# Mutating an antibody Fv against a DUF3850 protein

The starting design was an antibody Fv set against a DUF3850 domain-containing protein from Acetobacteraceae.

Target: MRATHELKVSPVYYGSLVDRTKTAEVRLNDRCYQVGDICVLRPYNKSLGFLSEGIVREITHILYHQEFEGLAPNYVMLSFGAAP

Starting design: VH: QVHLEESGGGLVKPGGSLRLSCVASGFTFSKSEMSWIRQAPGKGLEWLSYIDPYGNSTSNADSMKGRFTISRDNARSSLYLQVHSLRVEDTAVYYCARGTYDYEDRVLYITHWGQGTLVTVSS VL: QSALTQPPSASGTPGQRVTISCSGSSSNIRVLIVHWYQQLPGTAPKLLIYSFIDRPSGVPDRFSGSRSGTSASLAISGLRSEDEADYYCAAYIGPTRSLVFGTGTKVTVL

Co-folded model of the target and the binder:
């Protein structure tokens, strides 16, 4: 029962997500993320909308705000690996 | 009204040093990213350096390393640029600039500029 | 360490539309969010357009921004003599936490 999430990512860091020098995203846990879920990471600008079709990644780990005081309430850090 | 007032420019000989200052008003200085940008006569804009709100992190253009040091004093709402080993090609108007960080797009862009202070490096 | 490239000049007669391009290291996988600055003769630059298309309060709607492919553009419609100025695009480079300005375009009203 794996979900697919379409996620808006900053265009200025999108290239780093593509080449995997950036492998994580911090965001509000508004989607009930689970390890093994698929994320479509699409560069998004608030004025122009989605800028491309993006890339596909799998959630390999989730750090919840309860586990680390540096995360704001209801935020998580999603760690990504290659899509299956 | 956002206001940025640069000072400390003037005529200096090659090899000399200057400390440029910028006094800010009309916004919460301690919460703003600040930059120095210069413009040689008849030339384009060149970003030099920026400093985060607390002064914990700076970023510098590669061409400025070792000669220019940005700093801030939040108690005085002031931004500084220490320039050393000045060369004729450093002749420019130097602008103090206020940035805004857009957390949605994760970008920094300049929203307000001072009037600039002229630095002339000449024998 | 790529610069943003603009044409050195552009011109038009009053009432015409002038378009200025901004091109650089933007690609299919590296997208730069482009801002535009106007510098009137003898003055400091001011923010004209941010985030490709957004106008700050007080900027007339005859100034517009756009993005096409890997390039951004500024358009000035209904050209007026007071639009004679230098125009710079700019972007923030996230990985290096740096700013870059375009090479600048002098707009002349004929």
């Amino acid at each position: 029962m794996r979900a697919t999430h379409e996620l808006k990512v900053s265009p200025v860091y999108y290239g780093s997500l593509v080449d995997r020098t950036k492998t994580a995203e911090v965001r509000l846990n508004d989607r009930c993320y689970q390890v093994g879920d698929i994320c479509v990471l699409r560069p998004y600008n608030k004025s122009l909308g989605f800028l491309s079709e993006g890339i596909v990644r799998e959630i390999t780990h989730i750090l919840y705000h309860q586990e680390f005081e540096g995360l704001a309430p209801n935020y998580v850090m999603l760690s990504f690996g290659a899509a299956p | 009204q956002v206001h940025l007032e640069e000072s400390g420019g003037g005529l200096v000989k090659p090899g000399g040093s200057l400390r440029l200052s910028c006094v800010a008003s009309g916004f919460t200085f301690s919460k703003s990213e600040m930059s120095w940008i210069r413009q040689a006569p008849g030339k384009g804009l060149e970003w030099l350096s920026y400093i985060d709100p607390y002064g914990n992190s700076t970023s510098n253009a590669d061409s400025m390393k070792g000669r220019f040091t940005i700093s801030r004093d939040n108690a005085r709402s002031s931004l500084y640029l220490q320039v050393h080993s000045l060369r004729v090609e450093d002749t420019a108007v130097y602008y103090c600039a206020r940035g805004t960080y857009d957390y949605e797009d994760r970008v920094l862009y300049i929203t307000h500029w001072g009037q600039g202070t002229l630095v002339t490096v000449s024998s | 360490q790529s610069a943003l490239t603009q044409p050195p000049s552009a011109s038009g007669t009053p009432g015409q539309r002038v378009t200025i391009s901004c091109s650089g290291s933007s690609s299919n996988i590296r997208v730069l969010i482009v801002h535009w600055y106007q510098q009137l003769p003898g003055t400091a630059p001011k923010l004209l357009i941010y985030s490709f298309i957004d106008r700050p309060s007080g900027v007339p709607d005859r100034f517009s921004g756009s993005r096409s492919g890997t390039s951004a553009s500024l358009a000035i419609s209904g050209l007026r003599s007071e639009d004679e100025a230098d125009y710079y695009c700019a972007a923030y480079i996230g990985p290096t936490r740096s700013l870059v300005f375009g090479t600048g375009t002098k707009v002349t009203v004929l």

The prefixes H: and L: mark the heavy and light chains, each numbered sequentially; unprefixed residues belong to the target. All structures and binding effects here are model predictions, and experiments might show otherwise.

CDR-H3 reached from Ser10, Val12 and Tyr13 across to Asn45 and Lys46. CDR-L1 lay along the helix around Pro11 and Gly15, while CDR-L2 met Asn45, Ser47 and Leu48. Each step mutated the working design, the best so far, and was judged against it.

## CDR-H3 and CDR-L1 along the helix

The first step was H:R106Q. The arginine packed on Ser10 and Tyr13 and formed a salt bridge with Glu25, but sat near the positive Lys22. The variant's predicted grip on the target tightened, and it became the working design. Glutamine kept the packing, so relief from charge repulsion probably outweighed the lost salt bridge.

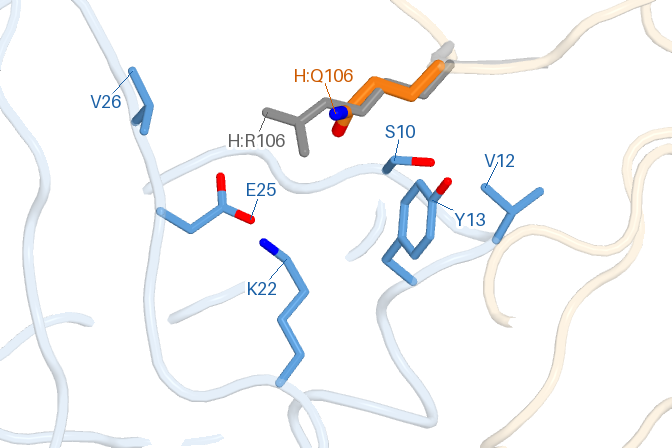
H:R106Q near Ser10, Tyr13, Lys22 and Glu25, with the old side chain gray, the new one orange and target residues blue. In every panel, a dashed line is a polar contact in that particular model; the text goes by what most predictions agree on, which may be fewer bonds.

H:V107D replaced a valine that packed on Val12. As a result, predicted affinity increased greatly, and the mutation was kept. Aspartate only grazed Val12, but H:Asp102 and H:Asp105 gained packing on Lys46, and H:Asp105 hydrogen-bonded to its backbone. The benefit seemed indirect, perhaps from a better-seated loop.

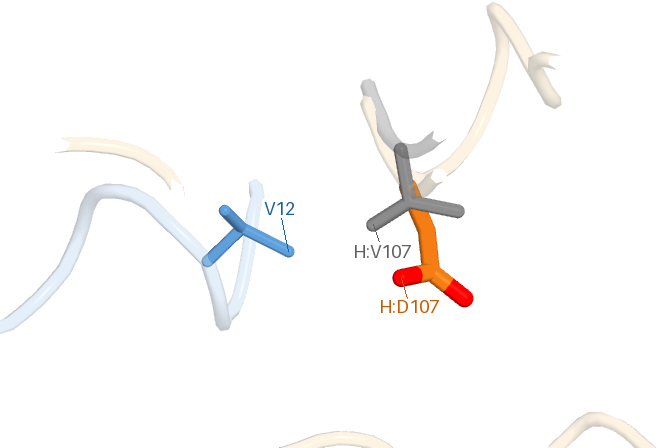
H:V107D beside Val12.

L:V31Y changed a valine resting on Pro11. The binding outlook was likely positive, and the tyrosine was carried forward. Its ring reached Tyr14 and Ser52, while L:Leu32 gained contact with Val12. The larger side chain probably covered more of the target's surface.

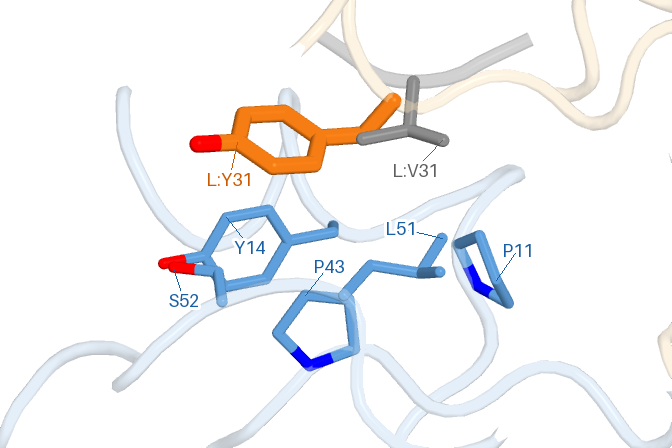
L:V31Y among Pro11, Tyr14, Leu51 and Ser52.

## CDR-L2 and the Lys46 loop

L:S51Y replaced a serine hydrogen-bonded to Asn45 and Ser47. The modelled grip loosened sharply. Tyrosine packed on Lys46 but made neither bond. H:Asp105 also lost its bonds to Asn45 and the Lys46 backbone, and H:Glu104 its packing, suggesting that the ring crowded out CDR-H3.

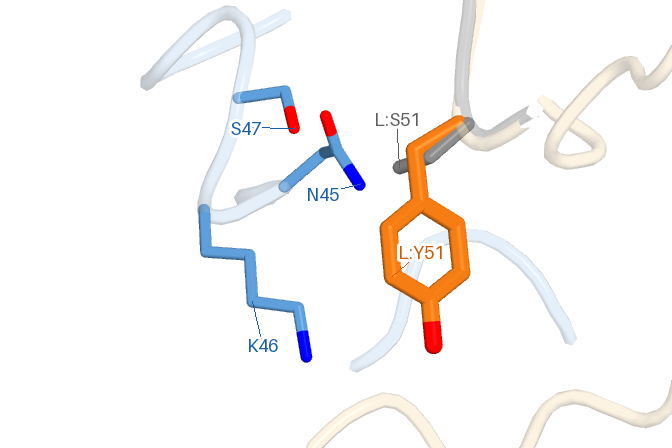
L:S51Y beside Asn45, Lys46 and Ser47.

L:D54H changed an aspartate hydrogen-bonded to Ser47. With this mutation, computed affinity decreased. Histidine kept the bond, so the contacts did not explain the drop; losing a negative charge near the Lys46 loop may have mattered.

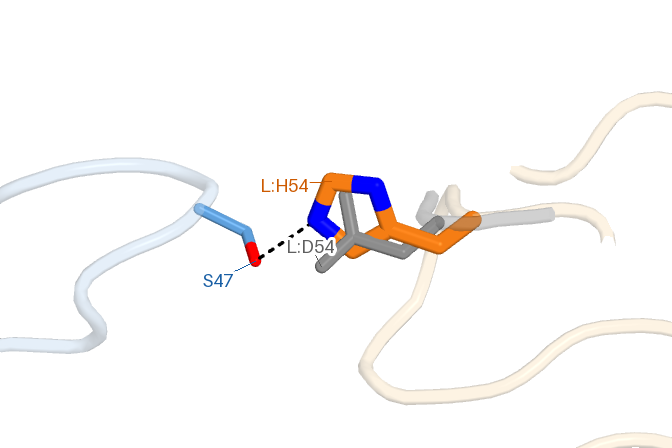
L:D54H beside Ser47.

L:S51R returned to the serine bridging Asn45 and Ser47. The outlook for binding was likely negative. Arginine kept the Ser47 bond but pressed its positive charge against Lys46. Although H:Glu104 gained a salt bridge to that lysine, H:Asp105 lost its bond to the lysine's backbone. Both bulk and repulsion were plausible causes.

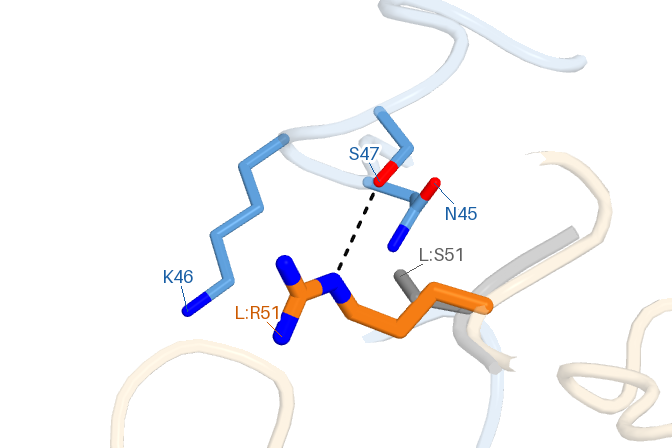
L:S51R beside Asn45, Lys46 and Ser47.

## Across the heavy and light loops

H:D102R/L:I53N/L:G94R changed an aspartate salt-bridged to Lys46, an isoleucine packed on Ser47 and Leu48, and a glycine skimming Val12 and Tyr13. The predicted grip became far looser. The complex could not be modelled reliably, leaving the new contacts unknown. Charge reversal beside Lys46 was one suspect, but no mutation was tested alone.

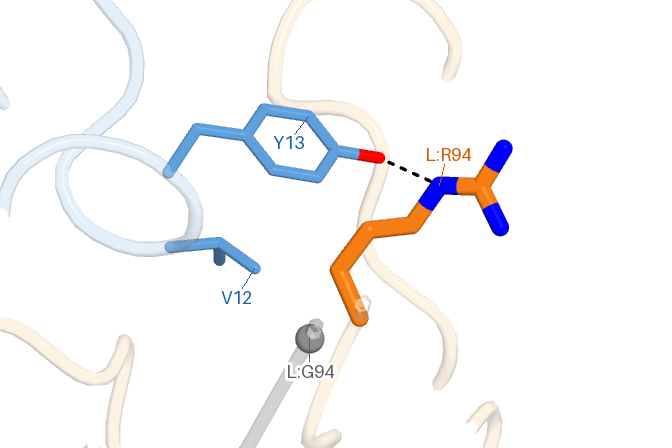
L:G94R, one of this step's mutations, near Val12 and Tyr13.

H:P53Q altered a CDR-H2 proline with no lasting target contact. Predicted affinity held, and the working design stayed as it was. Glutamine made no steady contact either, as expected outside the interface.

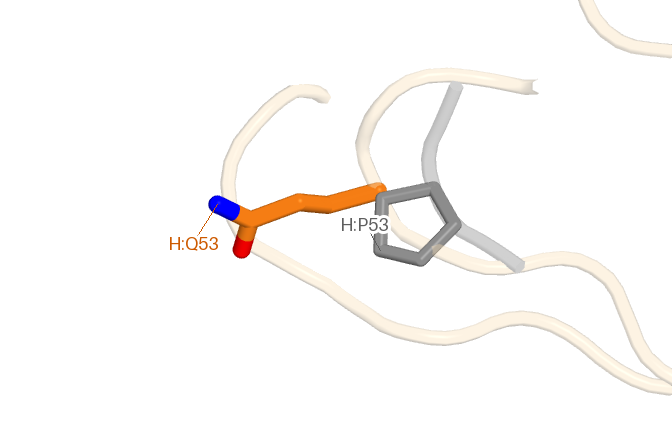
H:P53Q, with no target residue close enough to draw.

H:D102E/L:L32F/L:S51Q enlarged the aspartate paired with Lys46, the leucine on Val12 and the serine bonded to Asn45 and Ser47. The binding outlook was likely very negative. The salt bridge, Val12 packing and Asn45 bond survived, but the Ser47 bond went, and H:Glu104 and H:Asp105 lost contact with Lys46. This resembled the earlier crowding at L:51, though the other mutations may have contributed.

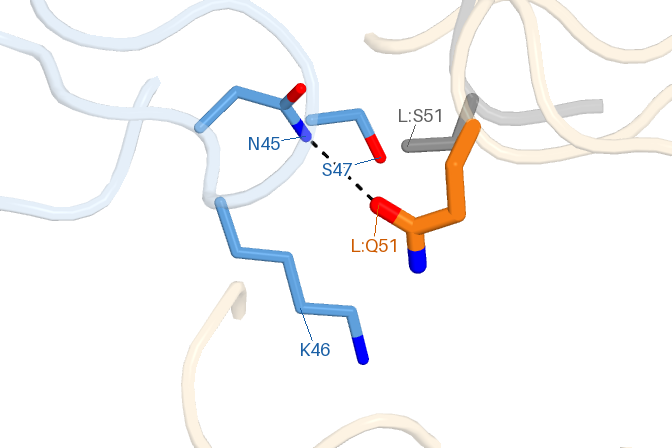
L:S51Q beside Asn45, Lys46 and Ser47.

L:F52M replaced a ring packed on Asn45, Leu48 and Leu51. The computed grip loosened. Methionine touched only Leu48, and L:Leu32 and L:Ile33 slipped off Val12. A new salt bridge from H:Asp105 to Lys46 apparently could not make up for the broad aromatic surface.

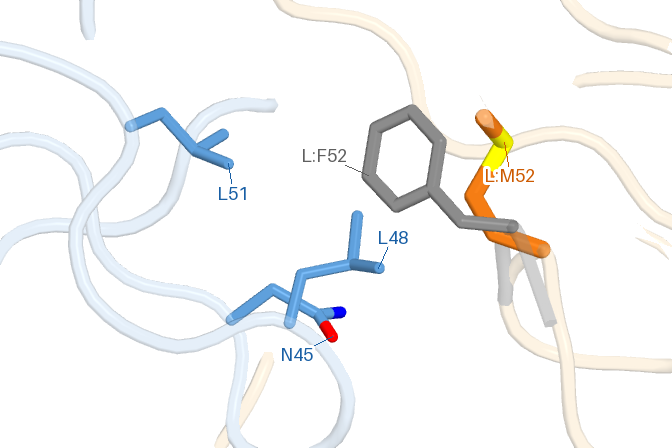
L:F52M among Asn45, Leu48 and Leu51.

## CDR-L1, CDR-L3 and their neighbors

L:S27N/L:L32A/L:I93E changed a serine brushing Gly15, the leucine on Val12 and an isoleucine without steady target contact. As a result, predicted affinity increased, and all three mutations entered the working design. Asparagine packed on Gly15, alanine just reached Pro11, and glutamate made no lasting contact. L:Tyr31 traded Ser52 for Gly15. CDR-L1 may have fitted the helix more closely, but the credit could not be divided.

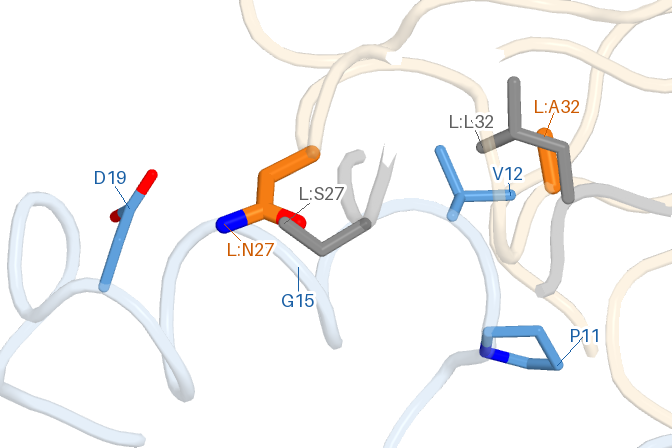
L:S27N/L:L32A near Pro11, Val12, Gly15 and Asp19.

L:N28L replaced an asparagine that lightly touched Val12 and Ser16. The binding outlook was likely neutral, and it was not adopted. Leucine touched both just as lightly, probably burying too little surface to matter.

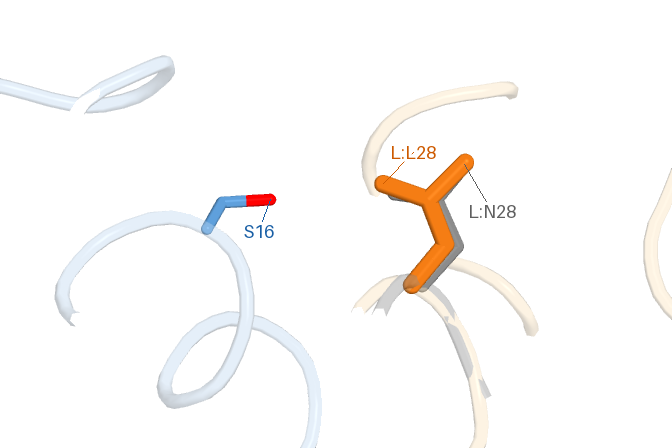
L:N28L near Ser16.

L:I33L/L:D54T/L:Y92W changed an isoleucine on Pro11 and Val12, the aspartate bonded to Ser47 and a tyrosine on Val12. The modelled grip loosened greatly. Threonine kept the bond, but leucine swapped Val12 for Asn45, and tryptophan scarcely met Val12. CDR-H3 also lost contacts with Lys46, suggesting that the combination unsettled both parts of the site.

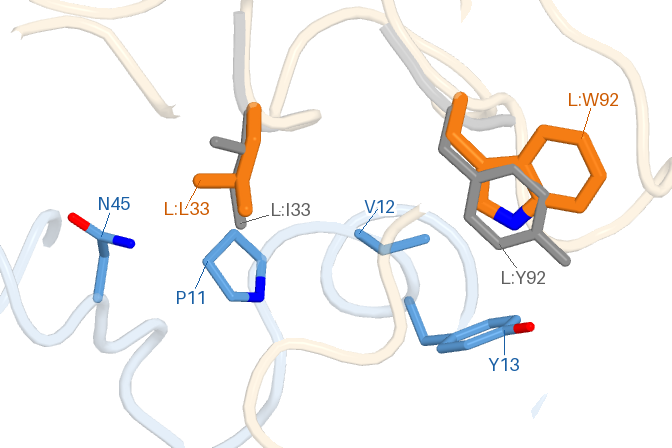
L:I33L/L:Y92W around Pro11, Val12, Tyr13 and Asn45.

## Around Lys46 and Val12

H:E104D shortened a glutamate that packed on Lys46. Computed affinity held, and glutamate was retained. Aspartate made no steady target contact, implying that this packing contributed little.

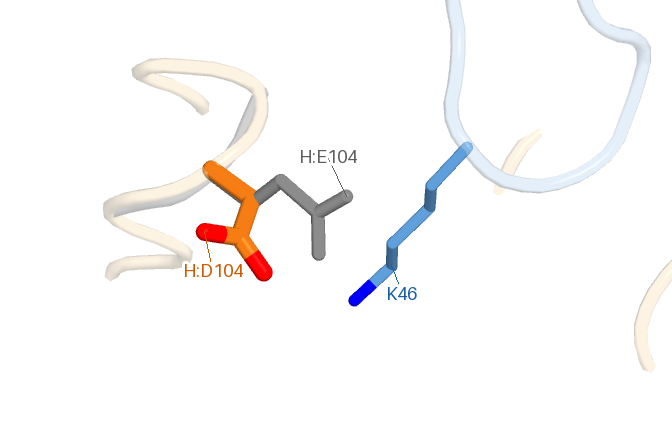
H:E104D near Lys46.

L:I33G/L:S51L/L:D54S changed the isoleucine on Pro11 and Val12, the serine bonded to Asn45 and Ser47, and the aspartate bonded to Ser47. The outlook for binding was likely very negative. Glycine lost contact, while leucine and the new serine only brushed the target. H:Asp105 lost its bonds to Asn45 and Lys46 too. Removing packing and hydrogen bonds together probably explained the size of the drop.

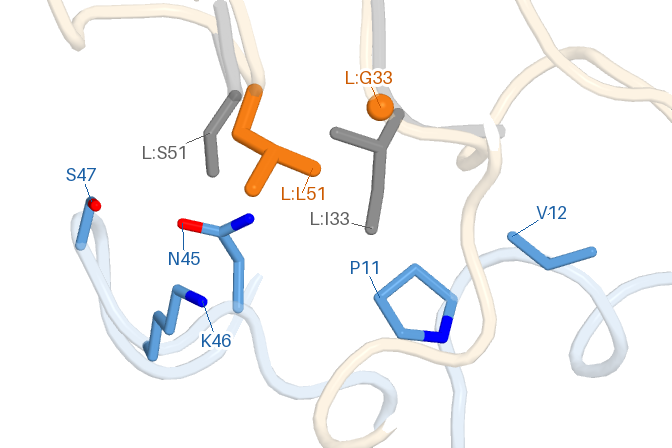
L:S51L/L:I33G near Pro11, Val12, Asn45, Lys46 and Ser47.

L:Y92L replaced the tyrosine resting on Val12. The predicted grip neither tightened nor loosened, so tyrosine stayed. Leucine packed on Val12 as well, suggesting that this contact did not require a ring.

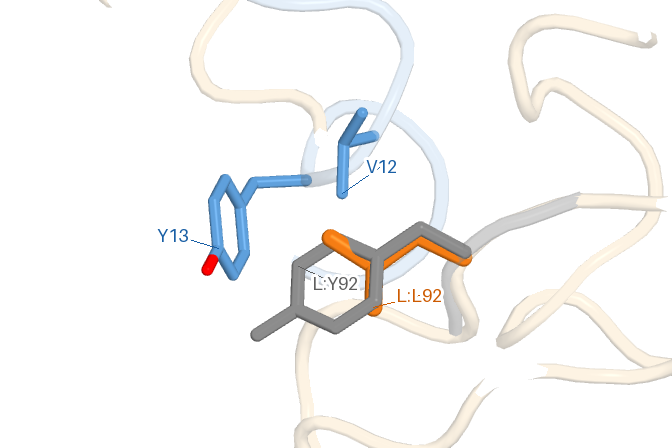
L:Y92L beside Val12 and Tyr13.

H:Q106H/L:Y31V/L:P95S changed the glutamine on Ser10 and Tyr13, the tyrosine on Tyr14 and Gly15, and a proline on Tyr13. As a result, expected affinity decreased steeply. Histidine kept its packing, valine met Pro11 and Tyr14 but not Gly15, and serine left Tyr13 to graze Ser16. Undoing the earlier gain at L:31 probably contributed, though its share was uncertain.

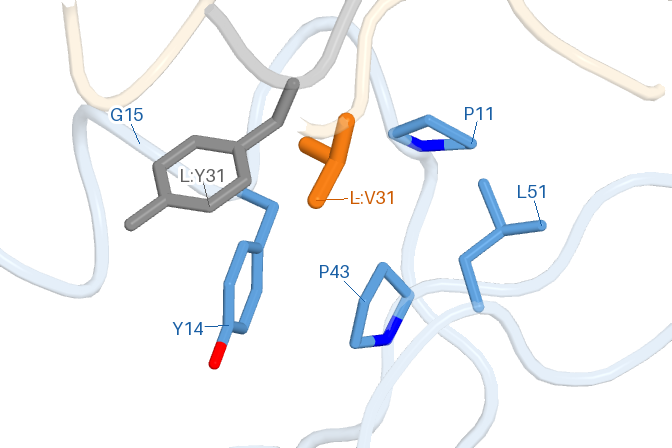
L:Y31V among Pro11, Tyr14, Gly15 and Leu51.

H:D105G/H:D107I/L:D54N removed three aspartates. The first bonded to Ser10, Asn45 and Lys46, the second by now packed on Val12, and the third bonded to Ser47. The binding outlook was likely very negative. Asparagine kept its bond, but glycine merely brushed Val12, isoleucine made no steady contact, and L:Ser51 lost both hydrogen bonds. The polar network appeared to unravel, with no single cause isolated.

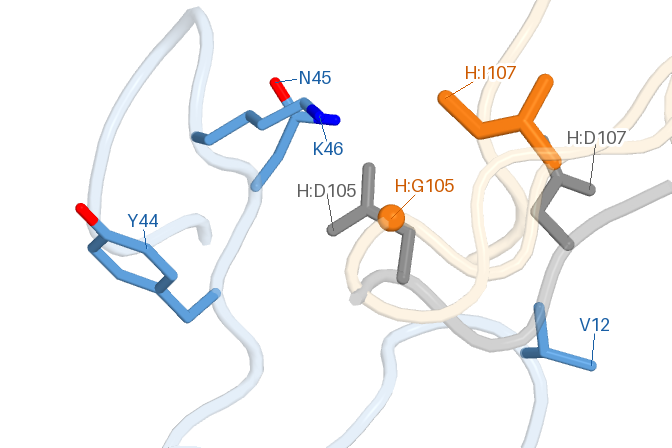
H:D105G/H:D107I near Val12, Tyr44, Asn45 and Lys46.

## What the target favors

The best design carried H:R106Q/H:V107D and L:S27N/L:V31Y/L:L32A/L:I93E. It was predicted to bind far better than the starting design, with a confidently modelled interface.

Final design: VH: QVHLEESGGGLVKPGGSLRLSCVASGFTFSKSEMSWIRQAPGKGLEWLSYIDPYGNSTSNADSMKGRFTISRDNARSSLYLQVHSLRVEDTAVYYCARGTYDYEDQDLYITHWGQGTLVTVSS VL: QSALTQPPSASGTPGQRVTISCSGSSNNIRYAIVHWYQQLPGTAPKLLIYSFIDRPSGVPDRFSGSRSGTSASLAISGLRSEDEADYYCAAYEGPTRSLVFGTGTKVTVL

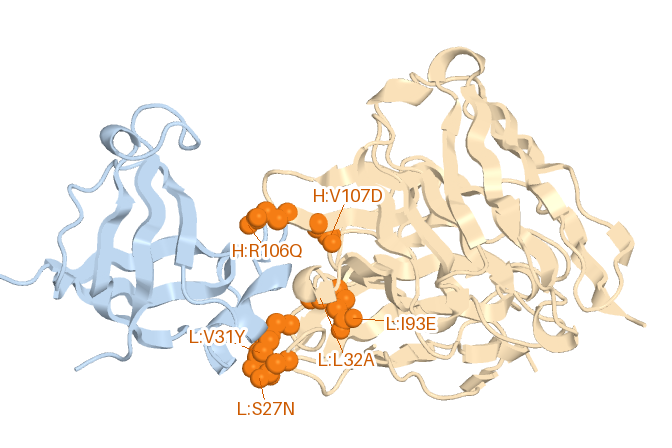
The final complex, with the target pale blue, the binder pale orange and the side chains that differ from the start as orange spheres.

Around Asn45, Lys46 and Ser47, the predictions favored an acidic, closely fitted polar surface: H:Asp102 for the salt bridge, H:Asp105 and a small L:Ser51 for hydrogen bonds, and aspartate at L:54. Aspartate at H:107 seemed to support this arrangement indirectly. At H:106, near Lys22, neutral glutamine was preferred to arginine.

Elsewhere the predictions favored broad packing, with L:Tyr31 on Tyr14 and Gly15 and L:Phe52 on Leu48 and Leu51. L:Ile33, L:Ile53 and L:Pro95 also packed on the target, although none was varied alone. L:Asn27, L:Ala32 and L:Glu93 were supported only as a group. H:53, H:104, L:28 and L:92 each tolerated a substitution without gain.

The changes to avoid, on these predictions, were a larger side chain at L:51, new positive charge beside Lys46 and loss of the ring at L:52. Every variant that broke the bond from H:Asp105 to the Lys46 backbone was predicted to bind more weakly.